# Side-chain swaps in a minibinder against restriction endonuclease subunit S

The target was a bacterial restriction endonuclease subunit S, possibly a single domain of it.

Target sequence: MGSLFSFSKGDVDVQNKHIDGKGEFFVNSGVTNRGIKGKTDYPAKIFPAGTITIDFFGNAFYRNYRYKLATHNHVFSLTGECLKNDSIGPYLIGAMAYLPKKYAFSNMATVPSLEREEIMLPTQEDGTIDFDLMTRFITAIEKLVIEDVVDWADKKIAATKQVTNIE

Starting binder sequence: EINLLEFLLKILDELADQIKNPEVRKKIKKKIRKLLKKMYKNSGEDPKELEEKVLRKLERLVGQDFKFKKFKIE

The predicted pose of the binder on its target:
Amino acid sequence: MGSLFSFSKGDVDVQNKHIDGKGEFFVNSGVTNRGIKGKTDYPAKIFPAGTITIDFFGNAFYRNYRYKLATHNHVFSLTGECLKNDSIGPYLIGAMAYLPKKYAFSNMATVPSLEREEIMLPTQEDGTIDFDLMTRFITAIEKLVIEDVVDWADKKIAATKQVTNIE
Amino acid sequence: EINLLEFLLKILDELADQIKNPEVRKKIKKKIRKLLKKMYKNSGEDPKELEEKVLRKLERLVGQDFKFKKFKIE
């Protein structure tokens, strides 16, 4: 049995001078702009879409784009077969929301410490992970979020028509 | 110490960040915060009561009760 997820690291120390707006997104640590520092065409390993990055403060983000990754143990890439389903990543980000409360500047995350983390996931009757439930949950939330925006837009359109007709 | 609210809020922020249009993304995030504030006030500003309401809403959305276990990330 292989593990469910694997960690990997950046390979090239990309510098600020290399961030020129061309090439792939460059991801480092921190929450500002989801850790994206810009784009760089400086040669470095390209990480695929459908992965999660977790930085040494415990900030986790789902990456639905290709990227290059910072070194010096600032941030790590998490891969797994289940992440090929676009709904699993966002669910896992929620399940990892506790990490930044555990890791901080005085107690930074490492690959070994993250490998020991236990996250709460839904299970089927046989105790295995219920990926179908995770998918259905994320899909339902997406529909709910879209409907909220549509309701707001409909109210705005109605209010605009009312003002126009009053003239 | 879980926190169903942190879980839900983080998922919502992650999904909102997938929206390409920045004005729509901002509006979705703003509405999410307003909804959670309203639910909190309607729960008498009691985190345990709010958490229970959130769990019932989640179970209704997916049509089944949630059973959870801890899994190593590795």

All structures and outcomes were computed, and none was confirmed by experiment.

## 1. K67L

Binder K67, in a loop, formed a backbone hydrogen bond with target T123. With K67L, the binder was expected to bind far less tightly than the starting design. L67 held no stable contact. Leucine can make the same backbone bond, so the loop may have shifted, though the contacts did not reveal why.

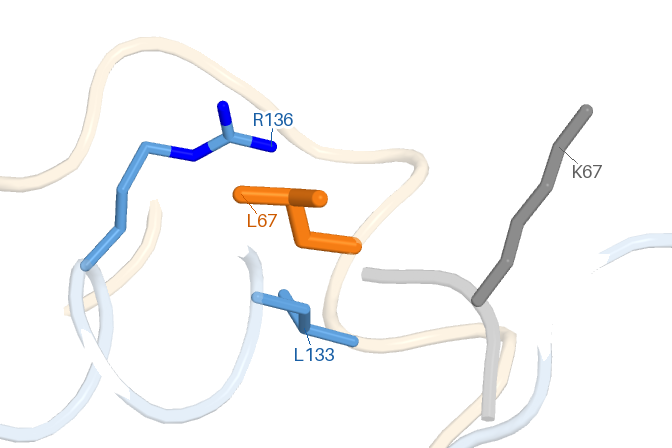
K67L near target L133 and R136, with the old binder superposed on the new pose (old side chain gray, new orange, target residues blue). Here and below, any dashes link polar atoms that lie close in one sampled model; the text goes by what most predictions agree on, which may be fewer bonds.

## 2. D17I

Binder D17, in helix 1, formed a salt bridge with target R34. D17I was predicted to hurt binding. Isoleucine still touched R34 but could not pair with its charge, which probably explained the loss.

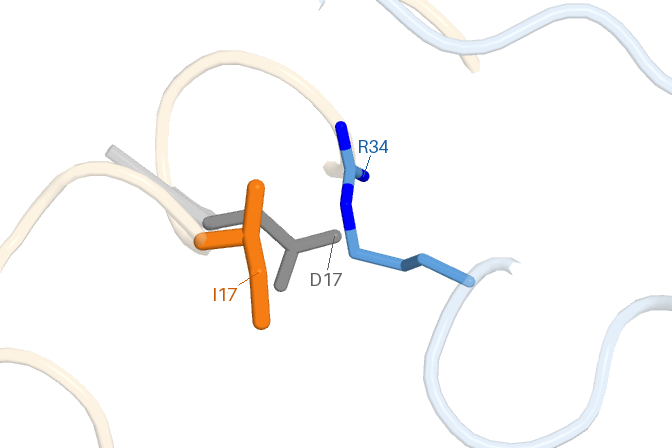
D17I beside target R34.

## 3. K10Y and L58Y

Binder K10 lay against target I93, G94 and A97, and binder L58, in helix 3, against target F137. This mutant was a weaker predicted binder than the working design. Y10 lost G94, while Y58 kept F137. The bulky rings may have fitted poorly, but neither swap was tested alone.

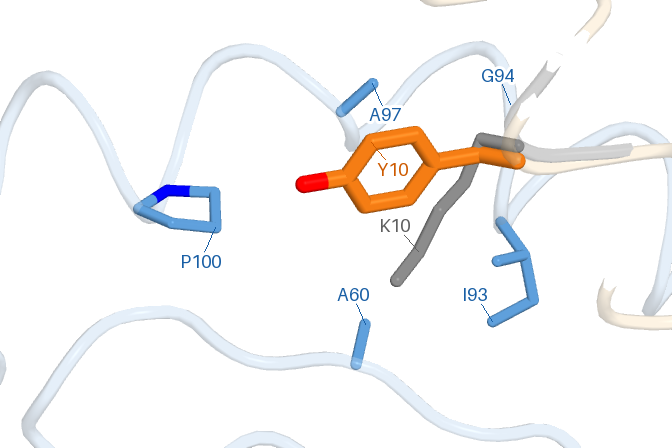
K10Y with target A60, I93, G94, A97 and P100.

## 4. L8N, L58D and E74W

Binder L8 grazed target F137 and I141, L58 rested on target F137, and terminal E74 sat near the like charge of target E115. The modelled interface after these swaps was plausibly far less stable. No reliable pose emerged. Polar groups beside hydrophobic F137 may have been costly, although the tryptophan could also have contributed.

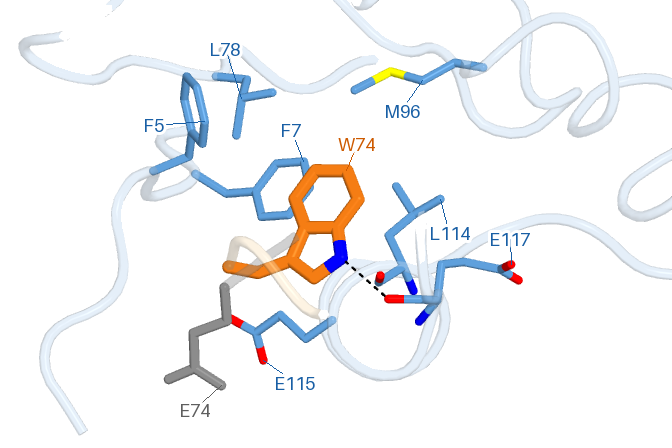
E74W with target F5, F7, L78, M96, L114, E115 and E117.

## 5. L61R

Binder L61, in helix 3, contacted target A140. With L61R, the binder was expected to bind less tightly. Arginine reached target A140 and L144, but neighboring binder V62 lost target F137. A charged group probably suited this nonpolar surface poorly.

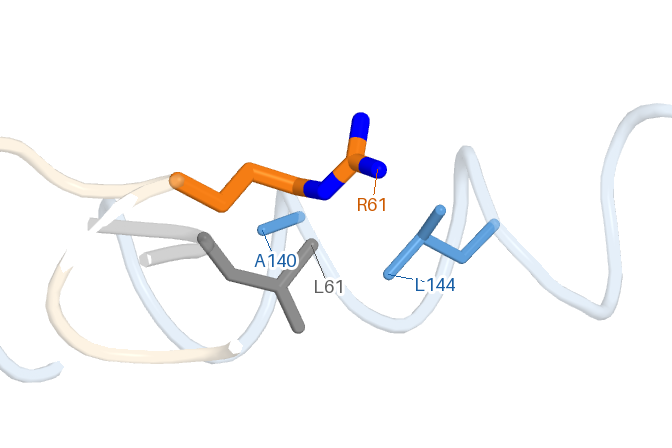
L61R against target A140 and L144.

## 6. E14I, Q64E and F71M

Binder E14 formed a salt bridge with target R34, hydrogen-bonded to the backbone of target Y62 and touched target P90 and I93. Binder Q64 hydrogen-bonded to target R136, while binder F71 paired with the backbone of target I119 and touched target L121, T123 and I129. Together, the swaps were predicted to hurt binding severely. The mutant could not be placed reliably. Removing the acid facing R34 was one possible cause.

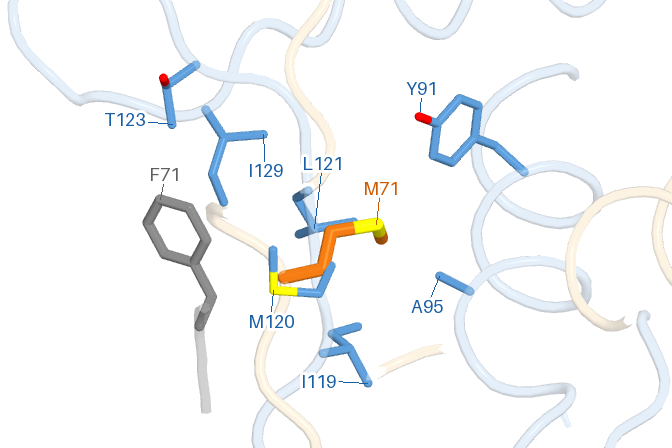
F71M, with the mutant superposed on the earlier pose, near target Y91, A95, I119, L121 and I129.

## 7. F7L and F68M

Binder F7 nestled against target Y91, G94, A95 and F137, and binder F68, in the strand, covered target M120, L121 and P122. This mutant was about equal to the working design in predicted binding and was not kept. L7 lost only F137, and M68 retained its predecessor's partners, suggesting that nonpolar character mattered more here than aromatic rings.

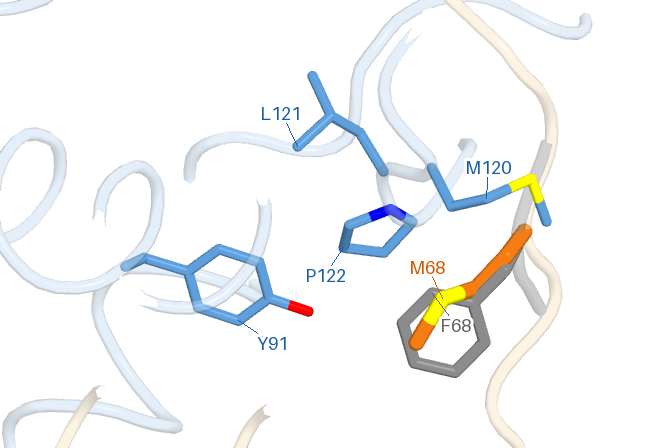
F68M with target Y91, M120, L121 and P122.

## 8. E14D and K27L

Binder E14 linked target R34 and Y62, while binder K27, in helix 2, leaned on target W152. The modelled interface after these swaps was plausibly much less stable. The shorter D14 kept R34 and I93 but lost Y62 and P90, and L27 still met W152. Contacts shifted elsewhere along helix 1, so the loss could not be assigned to either swap.

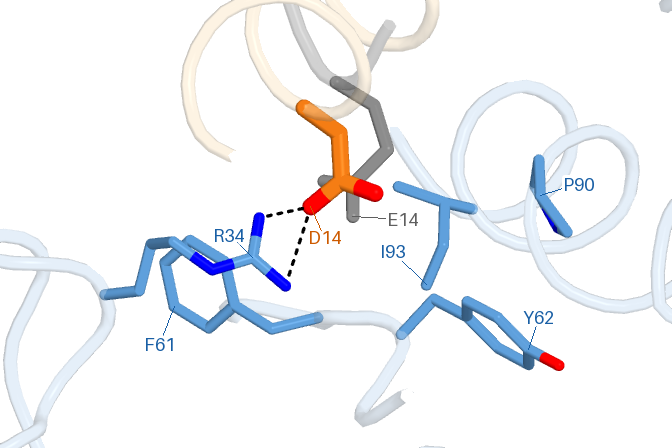
E14D with target R34, F61, Y62, P90 and I93.

## 9. L12F, E14K and D17E

Binder L12 touched target I141 and V145, and binder E14 and D17 both paired with target R34. With these swaps, the binder was expected to bind far less tightly. No dependable pose was found. K14 would face a like charge in R34, a plausible but unisolated cause.

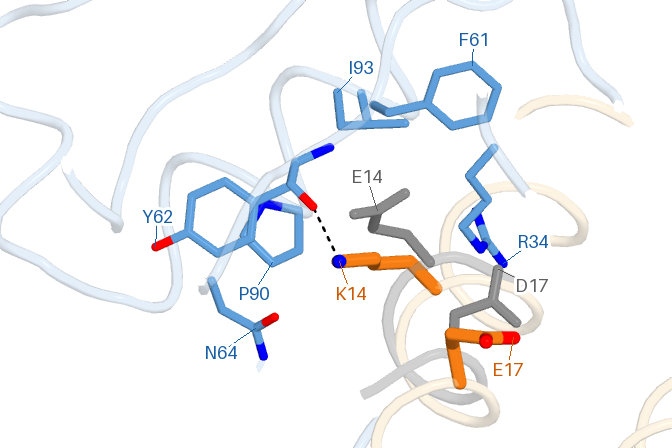
E14K and D17E near target R34, Y62, N64, P90 and I93.

## 10. F71I and E74G

Binder F71 lay along target I119, L121, T123 and I129, and binder E74 abutted target E115. The pair was predicted to help binding, and this mutant became the working design. I71 lost T123 but kept the other contacts. G74 formed a backbone hydrogen bond with E115, and binder I73 gained one with target F5. Relieved charge repulsion and extended backbone pairing may have helped, though the swaps were not separated.

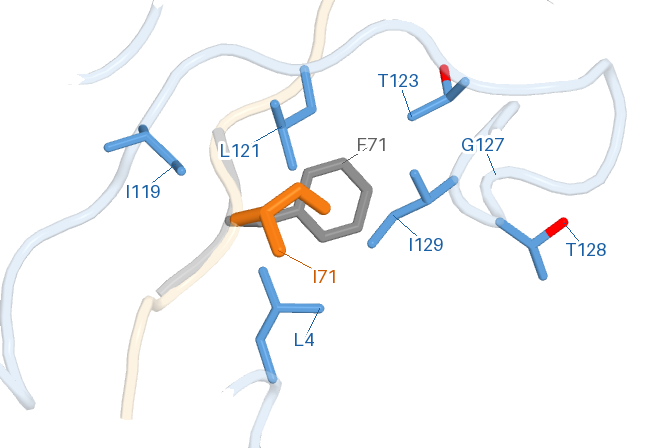
F71I with target L4, I119, L121, T123 and I129.

## 11. E1W, L12V and L15Y

Binder E1 had no persistent partner, L12 touched target I141 and V145, and L15 touched target P90, I138, E142 and I146. This mutant was a much weaker predicted binder than the working design. W1 only brushed target M120, V12 lost its contacts, and Y15 kept those of leucine. Binder E14 also lost target Y62 and P90. Shrinking one side chain while enlarging another may have unseated helix 1.

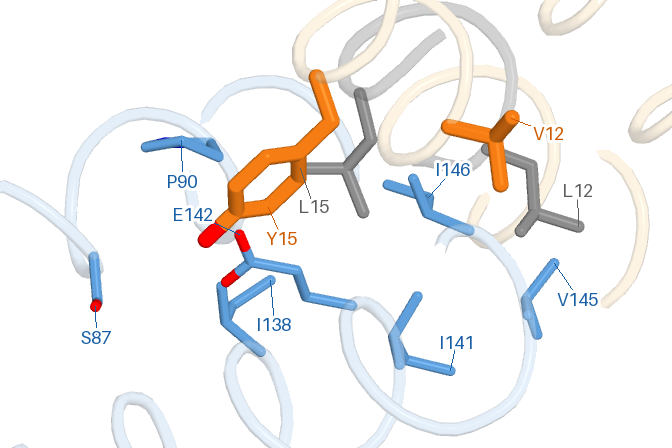
L15Y and L12V with target P90, I138, I141, E142, V145 and I146.

## 12. E6L

Binder E6, in helix 1, touched target A97 and formed a salt bridge with target K101. The modelled interface after E6L was plausibly more stable, and the swap was carried forward. Leucine lay against both residues. Nonpolar contact with alanine and the hydrocarbon stem of lysine apparently outweighed the lost charge pair.

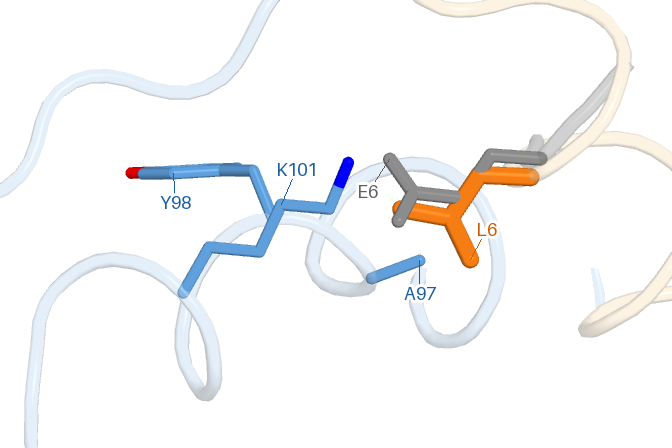
E6L with target A97, Y98 and K101.

## 13. V62T and G74S

Binder V62 contacted target L133 and F137 and hydrogen-bonded through its backbone to target R136, while binder G74 paired with the backbone of target E115. With these swaps, the binder was expected to bind far less tightly. S74 hydrogen-bonded to target S3 and E115, but T62 only skimmed R136 and F137. The loosened hydrophobic contact seemed the likelier cause, although this mutant could not establish that.

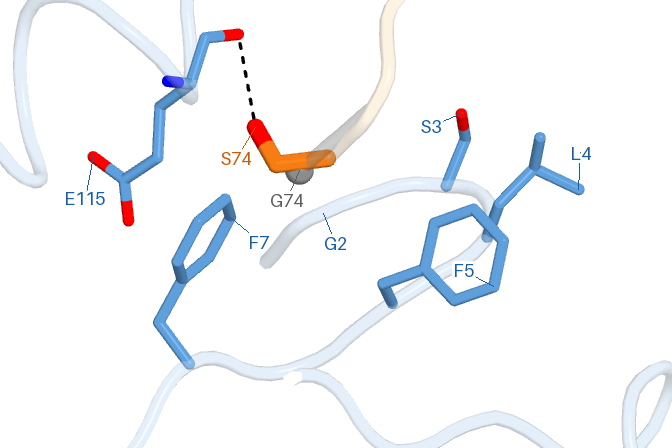
G74S with target G2, S3, L4, F5, F7 and E115.

## 14. E14D, L15I and K67V

Binder E14 engaged target R34, Y62, P90 and I93, and L15 touched target P90, I138 and E142. Binder K67 bonded through its backbone to target T123 and by then also formed a salt bridge with target E125. The swaps were predicted to help binding, and all were carried forward.

D14 kept R34 and I93, I15 lay against target E142 and I146, and V67 kept the T123 bonds but not the salt bridge. Binder K10 and Q18 gained hydrogen bonds to the target A60 backbone and target N64, respectively. Those bonds had also appeared with E14D in mutant 8, which fared badly, so they could not alone explain the gain. The effect of aspartate may have depended on the accompanying swaps.

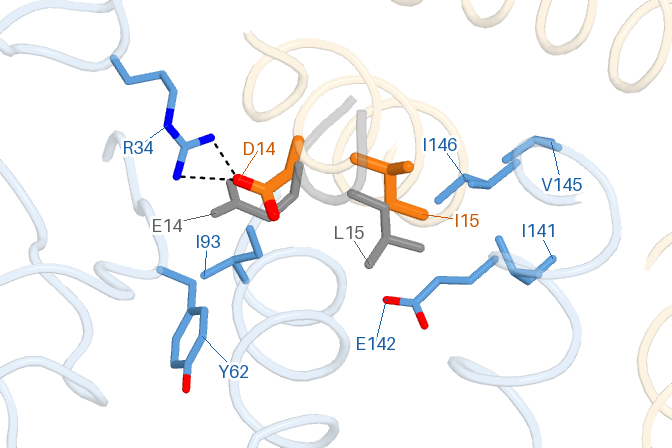
E14D and L15I with target R34, Y62, I93, E142, V145 and I146.

## 15. V62T

Binder V62 sat against target L133 and F137, with a backbone bond to target R136. The V62T mutant was a much weaker predicted binder than the working design. T62 kept these partners, but binder L61 lost target I141 and binder F66 lost target F137. Threonine resembles valine in shape, so a hydroxyl in this hydrophobic patch was the likely cost. This swap might also have accounted for the loss in mutant 13.

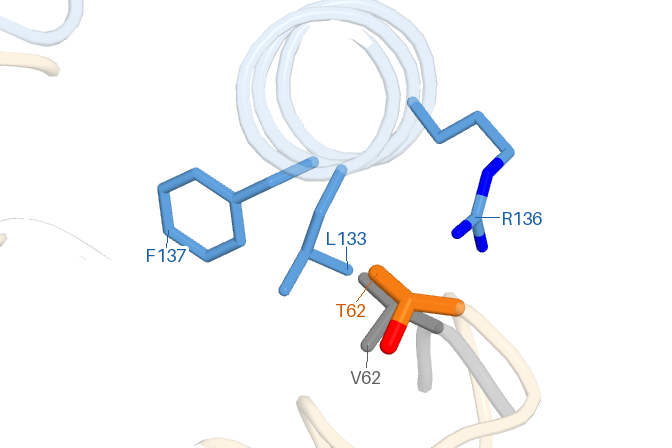
V62T with target L133, R136 and F137.

## Final design and target preferences

The best design, mutant 14, carried E6L, E14D, L15I, K67V, F71I and E74G. It was predicted to bind far better than the starting design, through a confidently modelled interface.

Final binder sequence: EINLLLFLLKILDDIADQIKNPEVRKKIKKKIRKLLKKMYKNSGEDPKELEEKVLRKLERLVGQDFVFKKIKIG

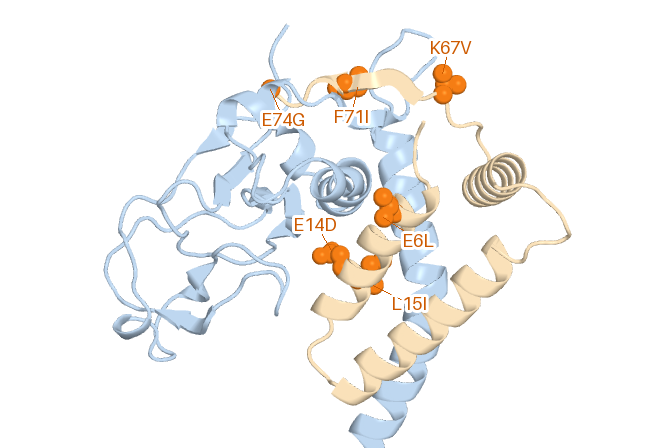
The final complex, with the target pale blue, the binder pale orange and side chains that differ from the start as orange spheres.

The predictions favored nonpolar side chains against the target's helices. Single swaps supported leucine at binder position 6 beside target K101, leucine at 61 against target A140, and valine at 62 against target L133 and F137. Hydrophobic residues at binder positions 7, 11, 12, 15 and 58 completed this surface, although none was tested alone.

Near target R34, the predictions favored acids at binder positions 14 and 17, with only D14 forming a salt bridge in the final model. Binder residues 67 to 74 followed the target from T123 to E115 through backbone hydrogen bonds, with nonpolar side chains at 68, 71 and 73. Terminal glycine, introduced together with I71, avoided placing an acid beside target E115.

The predictions disfavored a hydroxyl at binder position 62, arginine at 61, isoleucine at 17 and leucine at 67, where valine was accepted. Mutants with isoleucine or lysine at 14, or with tyrosines at both 10 and 58, also fared worse, though none isolated a single cause.